The binder covers a patch where strands and loops meet the side of a helix, with acidic side chains lying next to nonpolar ones. This surface belongs to a FeoA family protein from Crocinitomix, and the binder is an antibody Fv. Nothing here comes from an assay: a model supplies every structure and every effect on binding.

Target sequence: MEIKLSDFKKGMKGKIIDVLENPVSTKLAEFGILPGVAFSILNRAPFKGPIFIQIDNNRIALRFKEAAFIVVE

Starting design: VH: QVQLVESGGGLVKPGGSLRLSCVSSGFTFRSNRMSWVRQAPGGGLEWVANIFVGLGIVYYVDSVKGRFTSSRDNTKNSLFLQLNSLRAEDTGIYYCTRGRYSLDNWGQGTLVTVSS VL: DVVLTQSPLSLPVILGQPASISCRSSQSLVDSNGNIYLNWFQQRPGQSPRRLIYKVSNRASGVPERFSGSGSGTDFTLEISRVEAEDVGIYYCMQSNLQSNTFGQGTKVEIK

Predicted starting complex, target first:
Amino acid sequence: MEIKLSDFKKGMKGKIIDVLENPVSTKLAEFGILPGVAFSILNRAPFKGPIFIQIDNNRIALRFKEAAFIVVE
Amino acid sequence: QVQLVESGGGLVKPGGSLRLSCVSSGFTFRSNRMSWVRQAPGGGLEWVANIFVGLGIVYYVDSVKGRFTSSRDNTKNSLFLQLNSLRAEDTGIYYCTRGRYSLDNWGQGTLVTVSS
Amino acid sequence: DVVLTQSPLSLPVILGQPASISCRSSQSLVDSNGNIYLNWFQQRPGQSPRRLIYKVSNRASGVPERFSGSGSGTDFTLEISRVEAEDVGIYYCMQSNLQSNTFGQGTKVEIK
Repeated sequence: MEIKLSDFKKGMKGKIIDVLENPVSTKLAEFGILPGVAFSILNRAPFKGPIFIQIDNNRIALRFKEAAFIVVE
Repeated sequence: QVQLVESGGGLVKPGGSLRLSCVSSGFTFRSNRMSWVRQAPGGGLEWVANIFVGLGIVYYVDSVKGRFTSSRDNTKNSLFLQLNSLRAEDTGIYYCTRGRYSLDNWGQGTLVTVSS
Repeated sequence: DVVLTQSPLSLPVILGQPASISCRSSQSLVDSNGNIYLNWFQQRPGQSPRRLIYKVSNRASGVPERFSGSGSGTDFTLEISRVEAEDVGIYYCMQSNLQSNTFGQGTKVEIK
């Protein structure tokens, strides 16, 4: 099983491997969530709450379900 | 057992076009990244394209950008490579591979010959 | 772009003896997460390539224990501890750490 962005913890850094088929792919691509892009986890809310990430100079808030479509390492 | 079967190769003049197909079985195609790799007559291998799962995103080697287009049809477990504006240096065996990072499985290849 | 240089390009071997192939990268292959995506493939005569080793040292399923990979940074090695007749063919290293994949030139292994 591949690791998802939703599995990363606060302070962890990673690289986006792929994005799964999902209803919000255009939104994710517009935020710069594309294969090969580096990211870091700024913060995350408990209980499958929002996940806040950084890509370059951009800070992005993702719902847990959205982050679960993002394959990372 | 994973199978990848390429087809669509042939002899074509420079400037011509071909459409390659790769039909897969033995794995969940829609959840797998795919690649095209070609082998020149002298034996060298060159990555051609990586086809990702989401958005149908495809990355190409610079030498084929604007000339080659790859796509996937998850309902047919199939990967495609449209070869346009072909040049002599595009001659080779074109392989369909499973994966982007380690190229887990390879097909038998299909021969493309570009010659005047 | 990353250049992978294999040596030797031609490797005559004696059955039962060890063999070693070097792959050198023009730049470090360690990514920001410490991963190294350096892979080895074998192409037997008349066949398509098959994966031998991924991520430097992991043997692919069905690959005999006589094959091993090692290395770090820019220098990587594929070793065959005791060459067998079916090991004849061309061996390629490949990196997939960066935006593009690149292959070494290949090393032809043949029996003396």

Binder residues carry H: for the heavy chain or L: for the light chain, and target residues have no prefix. Numbering runs sequentially along each chain and follows no antibody scheme. Each candidate is made from, and compared with, the working design, meaning the best so far.

## Candidate 1: H:52 and H:54

With leucine in place of H:Phe52 and isoleucine in place of H:Gly54, both in CDR-H2, predicted affinity falls. The phenylalanine rests against Asp18 and Pro35, while the glycine makes a backbone-to-backbone hydrogen bond with Val19. The model cannot place the variant reliably, and either mutation could be responsible. The starting design stays.

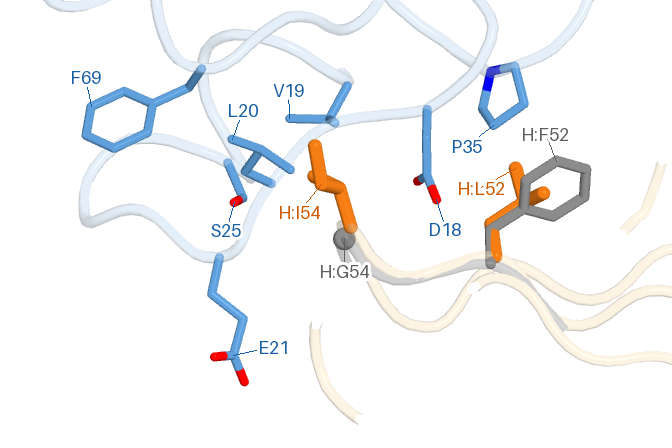
Leucine at H:52 and isoleucine at H:54 are overlaid on the earlier pose near Asp18, Val19 and Pro35, with old side chains gray, new ones orange and target residues blue. In every panel, a dashed line is a polar contact in that particular model; a bond that most other predictions lack is treated as absent in the text.

## Candidate 2: H:33

Glutamine in place of H:Arg33, in CDR-H1, is predicted to weaken binding. The arginine forms salt bridges with Glu2 and Asp18 and lies against Ile17. Glutamine is shorter and neutral, so lost charge pairing is a likely cause, although the new pose is uncertain. Arginine stays.

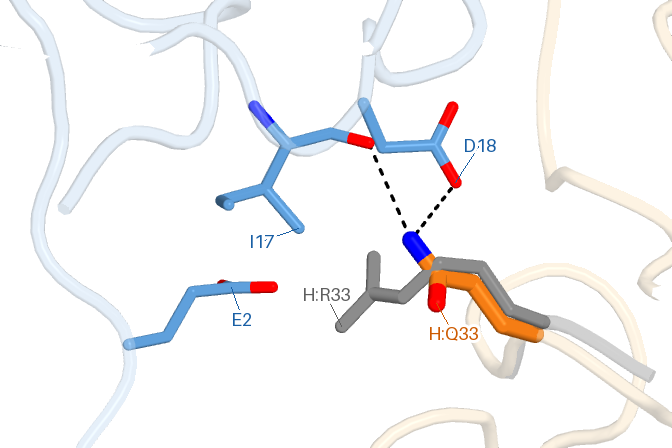
Glutamine replaces H:Arg33 beside Glu2, Ile17 and Asp18.

## Candidate 3: H:53 and H:55

Proline in place of H:Val53, together with asparagine in place of H:Leu55, ranks worse. The valine's backbone hydrogen-bonds to Asp18, and the leucine leans on Ser25 and Leu34. Proline has no amide hydrogen to donate and asparagine offers less nonpolar surface. Either might matter, but no dependable pose shows which, and both are dropped.

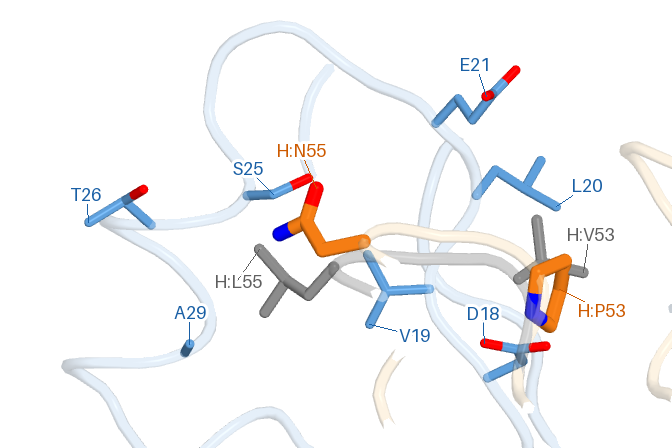
Proline at H:53 and asparagine at H:55 are overlaid on the earlier pose near Asp18 and Ser25.

## Candidate 4: L:31 and L:37

In CDR-L1, glycine in place of L:Asp31 and glutamate in place of L:Tyr37 leave predicted affinity about level. The aspartate pairs with Lys15 but sits near the like-charged Glu73, to which the tyrosine hydrogen-bonds. The variant has no reliable pose, and the old contacts do not explain the tie. Neither mutation is kept.

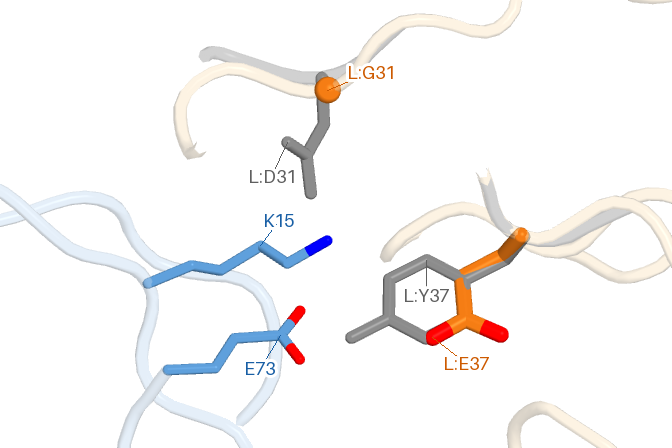
Glycine at L:31 and glutamate at L:37 are overlaid on the earlier pose beside Lys15 and Glu73.

## Candidate 5: H:33 and H:52

Tyrosine in place of H:Arg33 and threonine in place of H:Phe52 are expected to reduce affinity. The pair removes both the charge facing Glu2 and Asp18 and the ring against Pro35. Either loss could account for the result, with the new pose unresolved. The working design is unchanged.

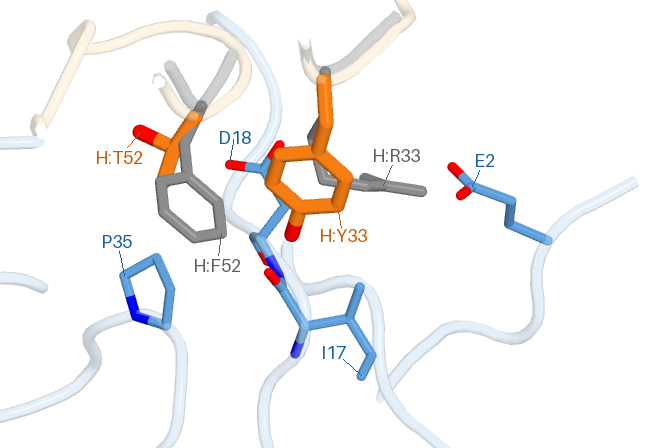
Tyrosine at H:33 and threonine at H:52 are overlaid on the earlier pose near Glu2, Ile17, Asp18 and Pro35.

## Candidate 6: H:53

Serine in place of H:Val53 is predicted to strengthen binding. It keeps the backbone hydrogen bond to Asp18, adds one from its side chain and touches Leu20. A small hydroxyl probably suits the neighbouring carboxylate better than valine's methyl groups do. This becomes the working design.

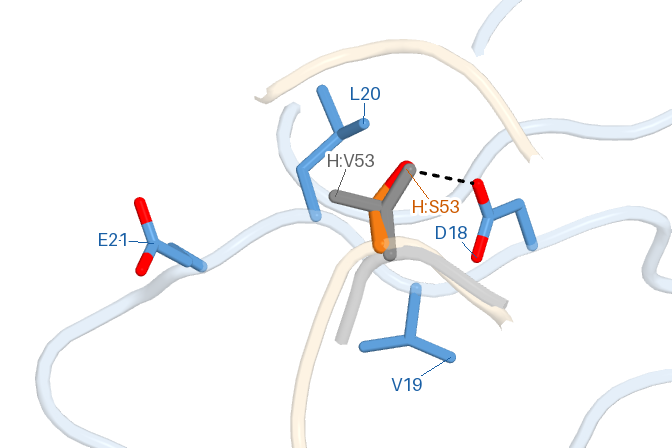
Serine replaces H:Val53 next to Asp18, Val19 and Leu20.

## Candidate 7: H:53 and H:55

A candidate with leucine in place of H:Ser53 and glutamine in place of H:Leu55 ranks about the same. The new leucine only grazes Asp18, without serine's hydrogen bonds, and the glutamine gives up the contact with Ser25. The binder adopts a different pose, so the tie says little about these residues in the original one. Neither is carried forward.

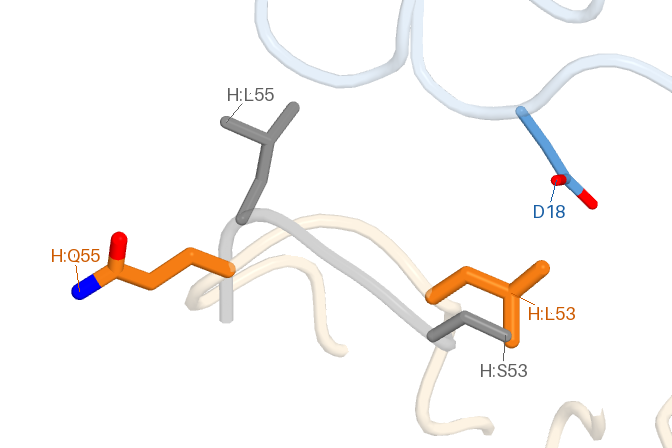
Leucine at H:53 and glutamine at H:55 appear with Asp18, the old binder overlaid on the new pose.

## Candidate 8: H:52 and H:55

Predicted affinity falls sharply with leucine in place of H:Phe52 and glycine in place of H:Leu55. The old side chains cover Asp18, Pro35 and Ser25, and shrinking both plausibly leaves CDR-H2 too little surface to rest on. No trustworthy pose emerges, and both are discarded.

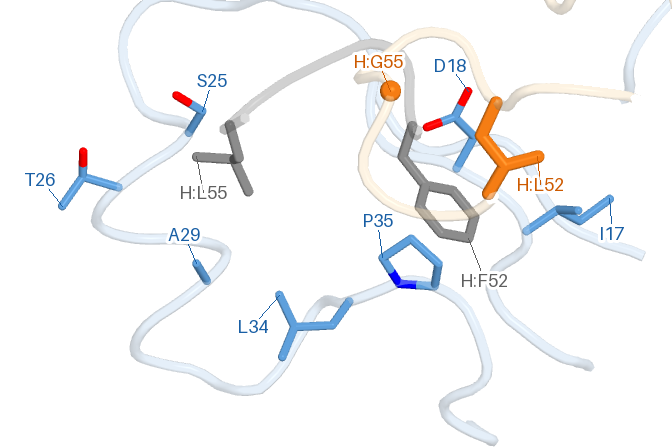
Leucine at H:52 and glycine at H:55 are shown with Asp18, Ser25, Leu34 and Pro35.

## Candidate 9: H:30 and H:53

Aspartate in place of H:Arg30, in CDR-H1, and glutamine in place of H:Ser53 are predicted to diminish binding greatly. The arginine forms a salt bridge with Glu21, which aspartate would repel, and glutamine may be too long to reproduce serine's bonding to Asp18. With no reliable pose, these remain inferences. The working design stands.

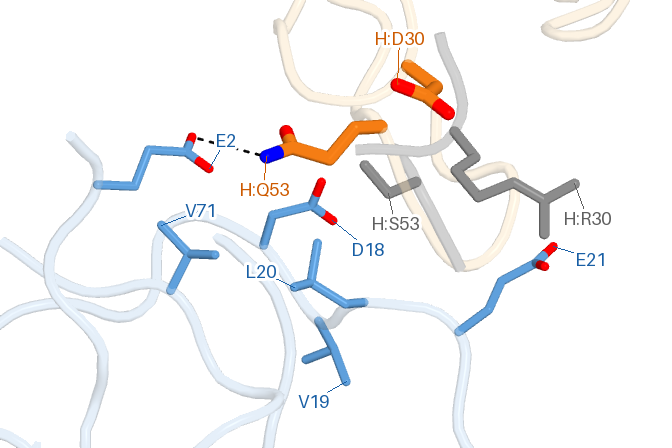
Aspartate at H:30 and glutamine at H:53 are shown near Asp18, Leu20 and Glu21.

## Candidate 10: H:52

Lysine in place of H:Phe52 ranks far worse. Although Asp18 is close, a positive charge does not make up for the ring, and the binder's placement becomes uncertain. Since leucine and threonine also lose ground in their pairs, this position probably favors a broad, flat face against Pro35. Phenylalanine stays.

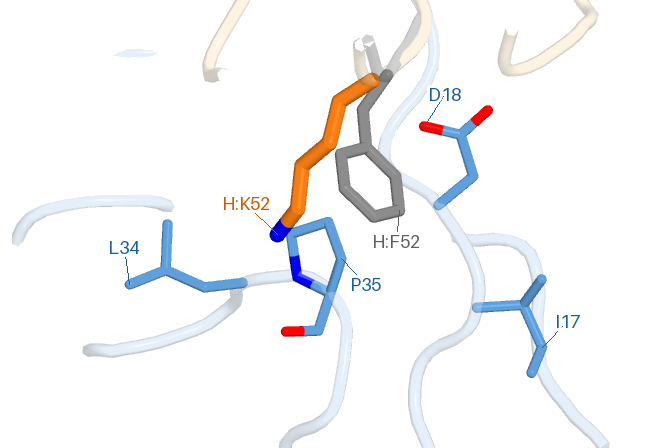
Lysine at H:52 is overlaid on the earlier pose beside Asp18, Leu34 and Pro35.

## Candidate 11: H:54 and L:99

Phenylalanine in place of H:Gly54 and arginine in place of L:Gln99, in CDR-L3, are expected to enhance affinity. H:54 keeps its backbone bond with Val19 and gains one to Asp18, while the ring settles among Val19, Ser25, Leu28, Ala29 and Leu34, a mostly nonpolar pocket that glycine cannot fill. Isoleucine, tried in candidate 1, branches near the backbone and may fit less easily.

The arginine hydrogen-bonds to the backbone of Pro35, where glutamine had no lasting contact. Elsewhere, H:Arg100 and L:Leu98 reach Ile17, while H:Arg33 loses its hold on Glu2, Ile17 and most of Asp18. The mutations share the credit, and both enter the working design.

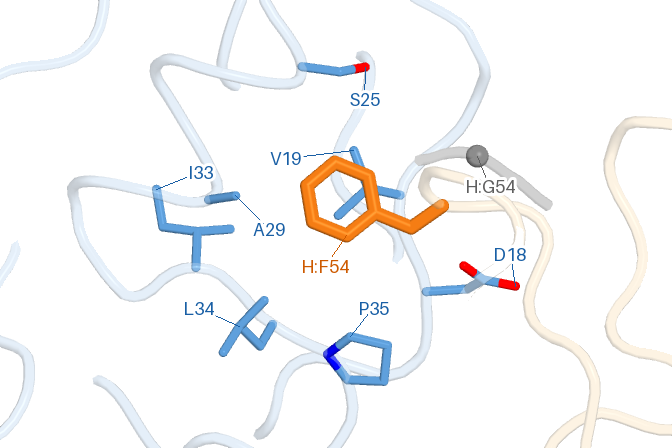
Phenylalanine replaces H:Gly54 among Val19, Ser25, Ala29 and Leu34.

## Candidate 12: H:54 and H:57

Glycine in place of H:Phe54, with phenylalanine in place of H:Ile57 in the same loop, is predicted to weaken binding. Glycine retains only the backbone bond with Val19. The new ring meets Val19, Leu34 and Pro35, whereas isoleucine only brushes the latter two. It does not reach the helix, however, and apparently cannot stand in for the ring at H:54. Neither mutation is kept.

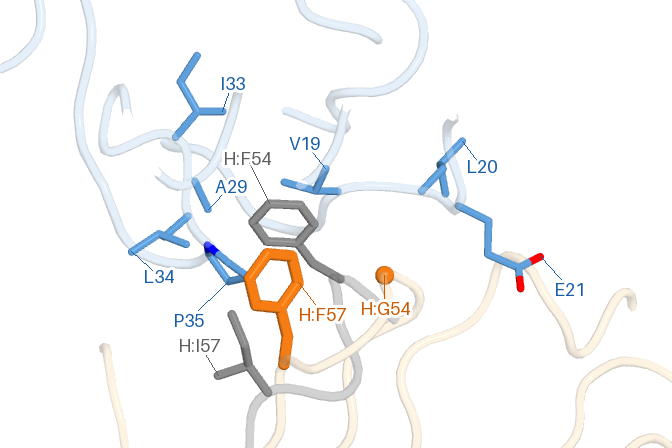
Glycine at H:54 and phenylalanine at H:57 are shown with Val19, Ala29, Leu34 and Pro35.

## Candidate 13: H:30 and H:54

With serine in place of H:Arg30 and glycine in place of H:Phe54, the design ranks far worse. Serine loses the salt bridge to Glu21, and glycine vacates the pocket. The pose shifts, and L:Arg99 lets go of Pro35. Removing two anchors together probably explains the size of the drop, and both are retained.

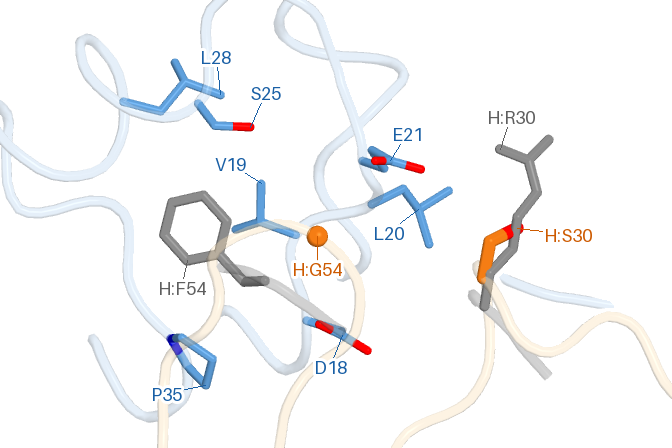
Serine at H:30 and glycine at H:54 are shown near Val19, Glu21, Ser25 and Leu28.

## Candidate 14: H:57

On its own, phenylalanine in place of H:Ile57 is expected to reduce affinity. It presses more fully against Leu34 and Pro35, but L:Arg99 loses its hydrogen bond to the Pro35 backbone. Extra bulk here may disturb a more useful neighbouring contact. Isoleucine stays.

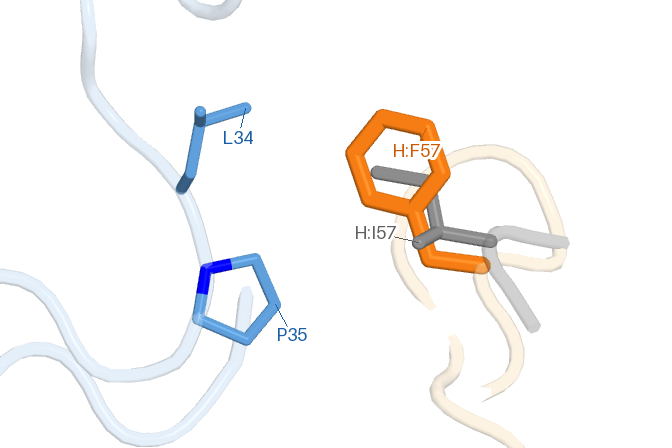
Phenylalanine replaces H:Ile57 beside Leu34 and Pro35.

## Candidate 15: L:97

Predicted affinity falls steeply with phenylalanine in place of L:Asn97, in CDR-L3. The asparagine has no persistent contact with the target and the variant has no dependable pose, so contacts offer no explanation. An effect on the loop's shape is possible. Asparagine is retained.

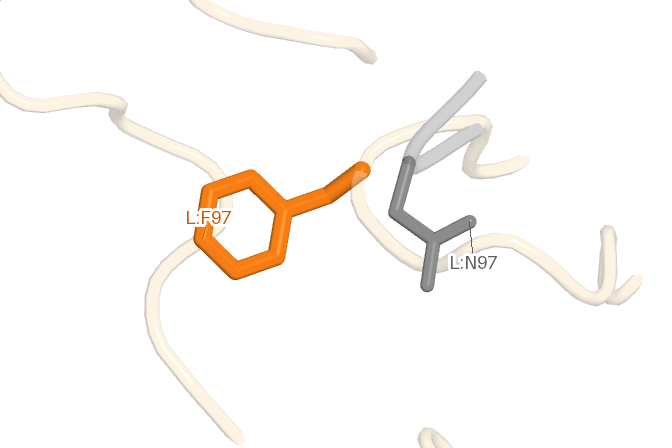
Phenylalanine at L:97 is overlaid on the earlier pose, with no target residue near enough to draw.

## Candidate 16: H:33 and L:98

Leucine in place of H:Arg33 and proline in place of L:Leu98 are predicted to boost binding. By now the arginine only skims Asp18, so it has less to lose than in candidate 2, and its replacement lightly touches Ile17 and Asp18. Proline trades the contact with Ile17 for Lys15, Pro35 and Gly36, where its compact ring may fit more closely. H:Tyr59 regains its hydrogen bond and packing with Pro35, and L:Asn33 reaches Lys13. Both mutations are carried forward, their separate shares unknown.

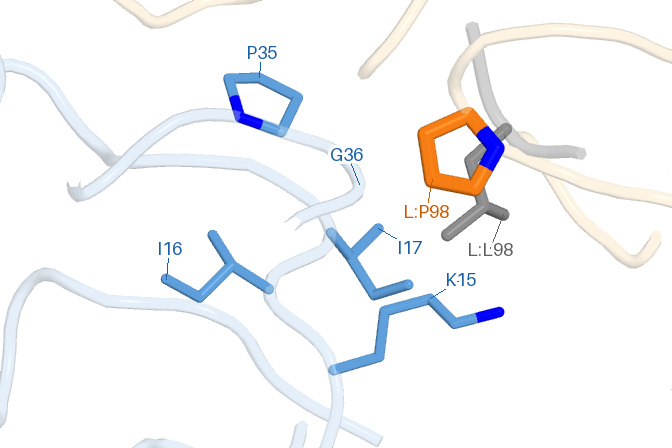
Proline replaces L:Leu98 near Lys15, Ile17, Pro35 and Gly36.

## Candidate 17: H:30 and L:98

Serine in place of H:Arg30, combined with leucine in place of L:Pro98, ranks far worse. Contact with Glu21 disappears, and the leucine touches Ile17 instead of Lys15 while staying on Pro35 and Gly36. CDR-H2 loosens: H:Ser53 loses its side-chain bond to Asp18, H:Phe54 its backbone bond with Val19, and H:Tyr59 its packing against Pro35.

H:Arg100 gains a salt bridge with Glu2, but L:Asp31 comes near the like-charged Glu73. The loss cannot be pinned on one mutation, and both are dropped.

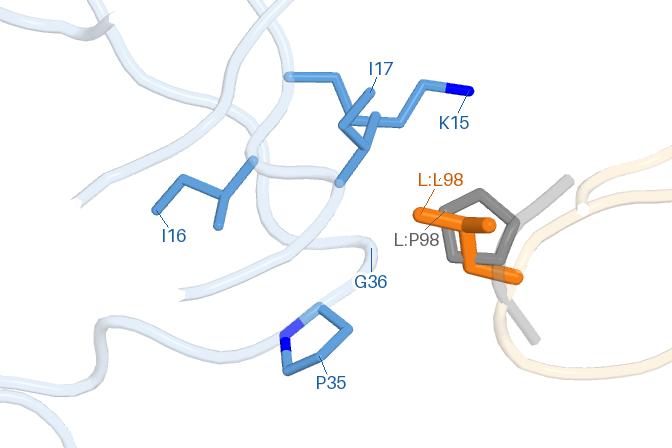
Leucine replaces L:Pro98 near Lys15, Ile17, Pro35 and Gly36.

## Candidate 18: H:33 and L:35

Predicted affinity rises with arginine in place of H:Leu33 and histidine in place of L:Asn35, in CDR-L1. The restored arginine only grazes Asp18, while histidine lies against Glu73, which asparagine hardly reached. The larger change is indirect: H:Arg100, in CDR-H3, forms salt bridges with Glu2 and Asp18 and touches Val71.

These gains seem to outweigh the loss of hydrogen bonds from H:Ser53's side chain to Asp18 and from framework H:Asn74 to Glu21, and of H:Arg30's packing against Glu21. Neither mutation is tested alone, and both are kept.

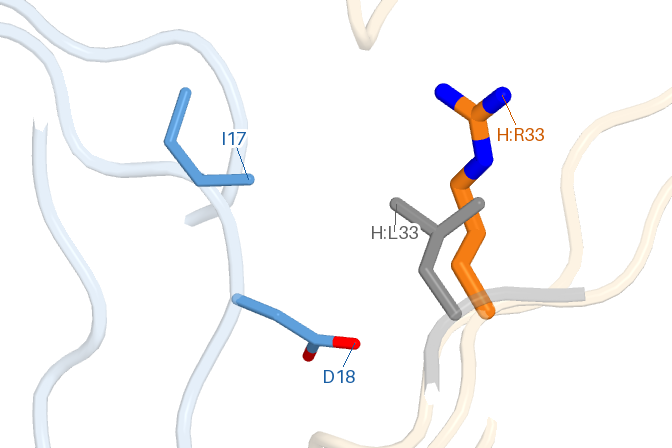
Arginine replaces H:Leu33 beside Ile17 and Asp18.

## The final design

Candidate 18 is the best overall, ranking far better than the start with a confidently predicted interface. It differs from the start at H:Ser53, H:Phe54, L:His35, L:Pro98 and L:Arg99.

Final design: VH: QVQLVESGGGLVKPGGSLRLSCVSSGFTFRSNRMSWVRQAPGGGLEWVANIFSFLGIVYYVDSVKGRFTSSRDNTKNSLFLQLNSLRAEDTGIYYCTRGRYSLDNWGQGTLVTVSS VL: DVVLTQSPLSLPVILGQPASISCRSSQSLVDSNGHIYLNWFQQRPGQSPRRLIYKVSNRASGVPERFSGSGSGTDFTLEISRVEAEDVGIYYCMQSNPRSNTFGQGTKVEIK

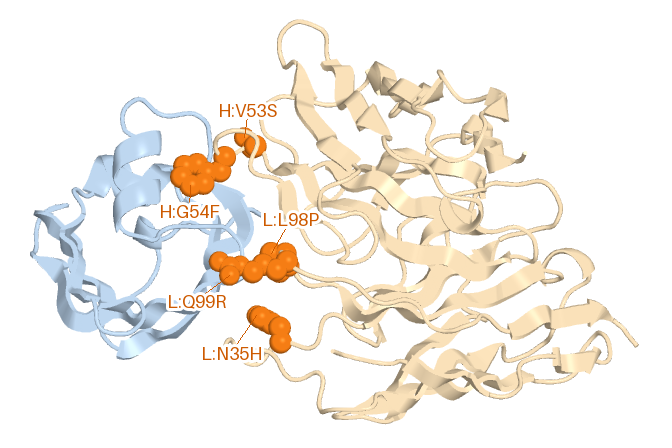
The final complex shows the target in pale blue, the binder in pale orange and side chains that differ from the start as orange spheres.

## What this target wants

The predictions favor a CDR-H2 that hydrogen-bonds through its backbone to Asp18 and Val19, with a small polar residue at H:53. They favor aromatic rings at H:54, in the pocket between Val19, Leu34 and the helix, and at H:52 against Pro35. H:Tyr59, L:Arg99 and a compact proline at L:98 complete the hold around Pro35.

Positive side chains suit the acidic rim: H:Arg30 at Glu21, and an arginine at Glu2 and Asp18, supplied first by H:33 and finally by H:100. In the final model, L:Asn33, L:His35, L:Tyr37 and L:Lys55 surround Glu73 and L:Asp31 pairs with Lys15, though their individual worth is untested.

The predictions argue against replacing H:Phe52 or putting phenylalanine at H:57 or L:97. On the evidence of paired mutations, they also discourage emptying the pocket at H:54 or removing the positive charge at H:30.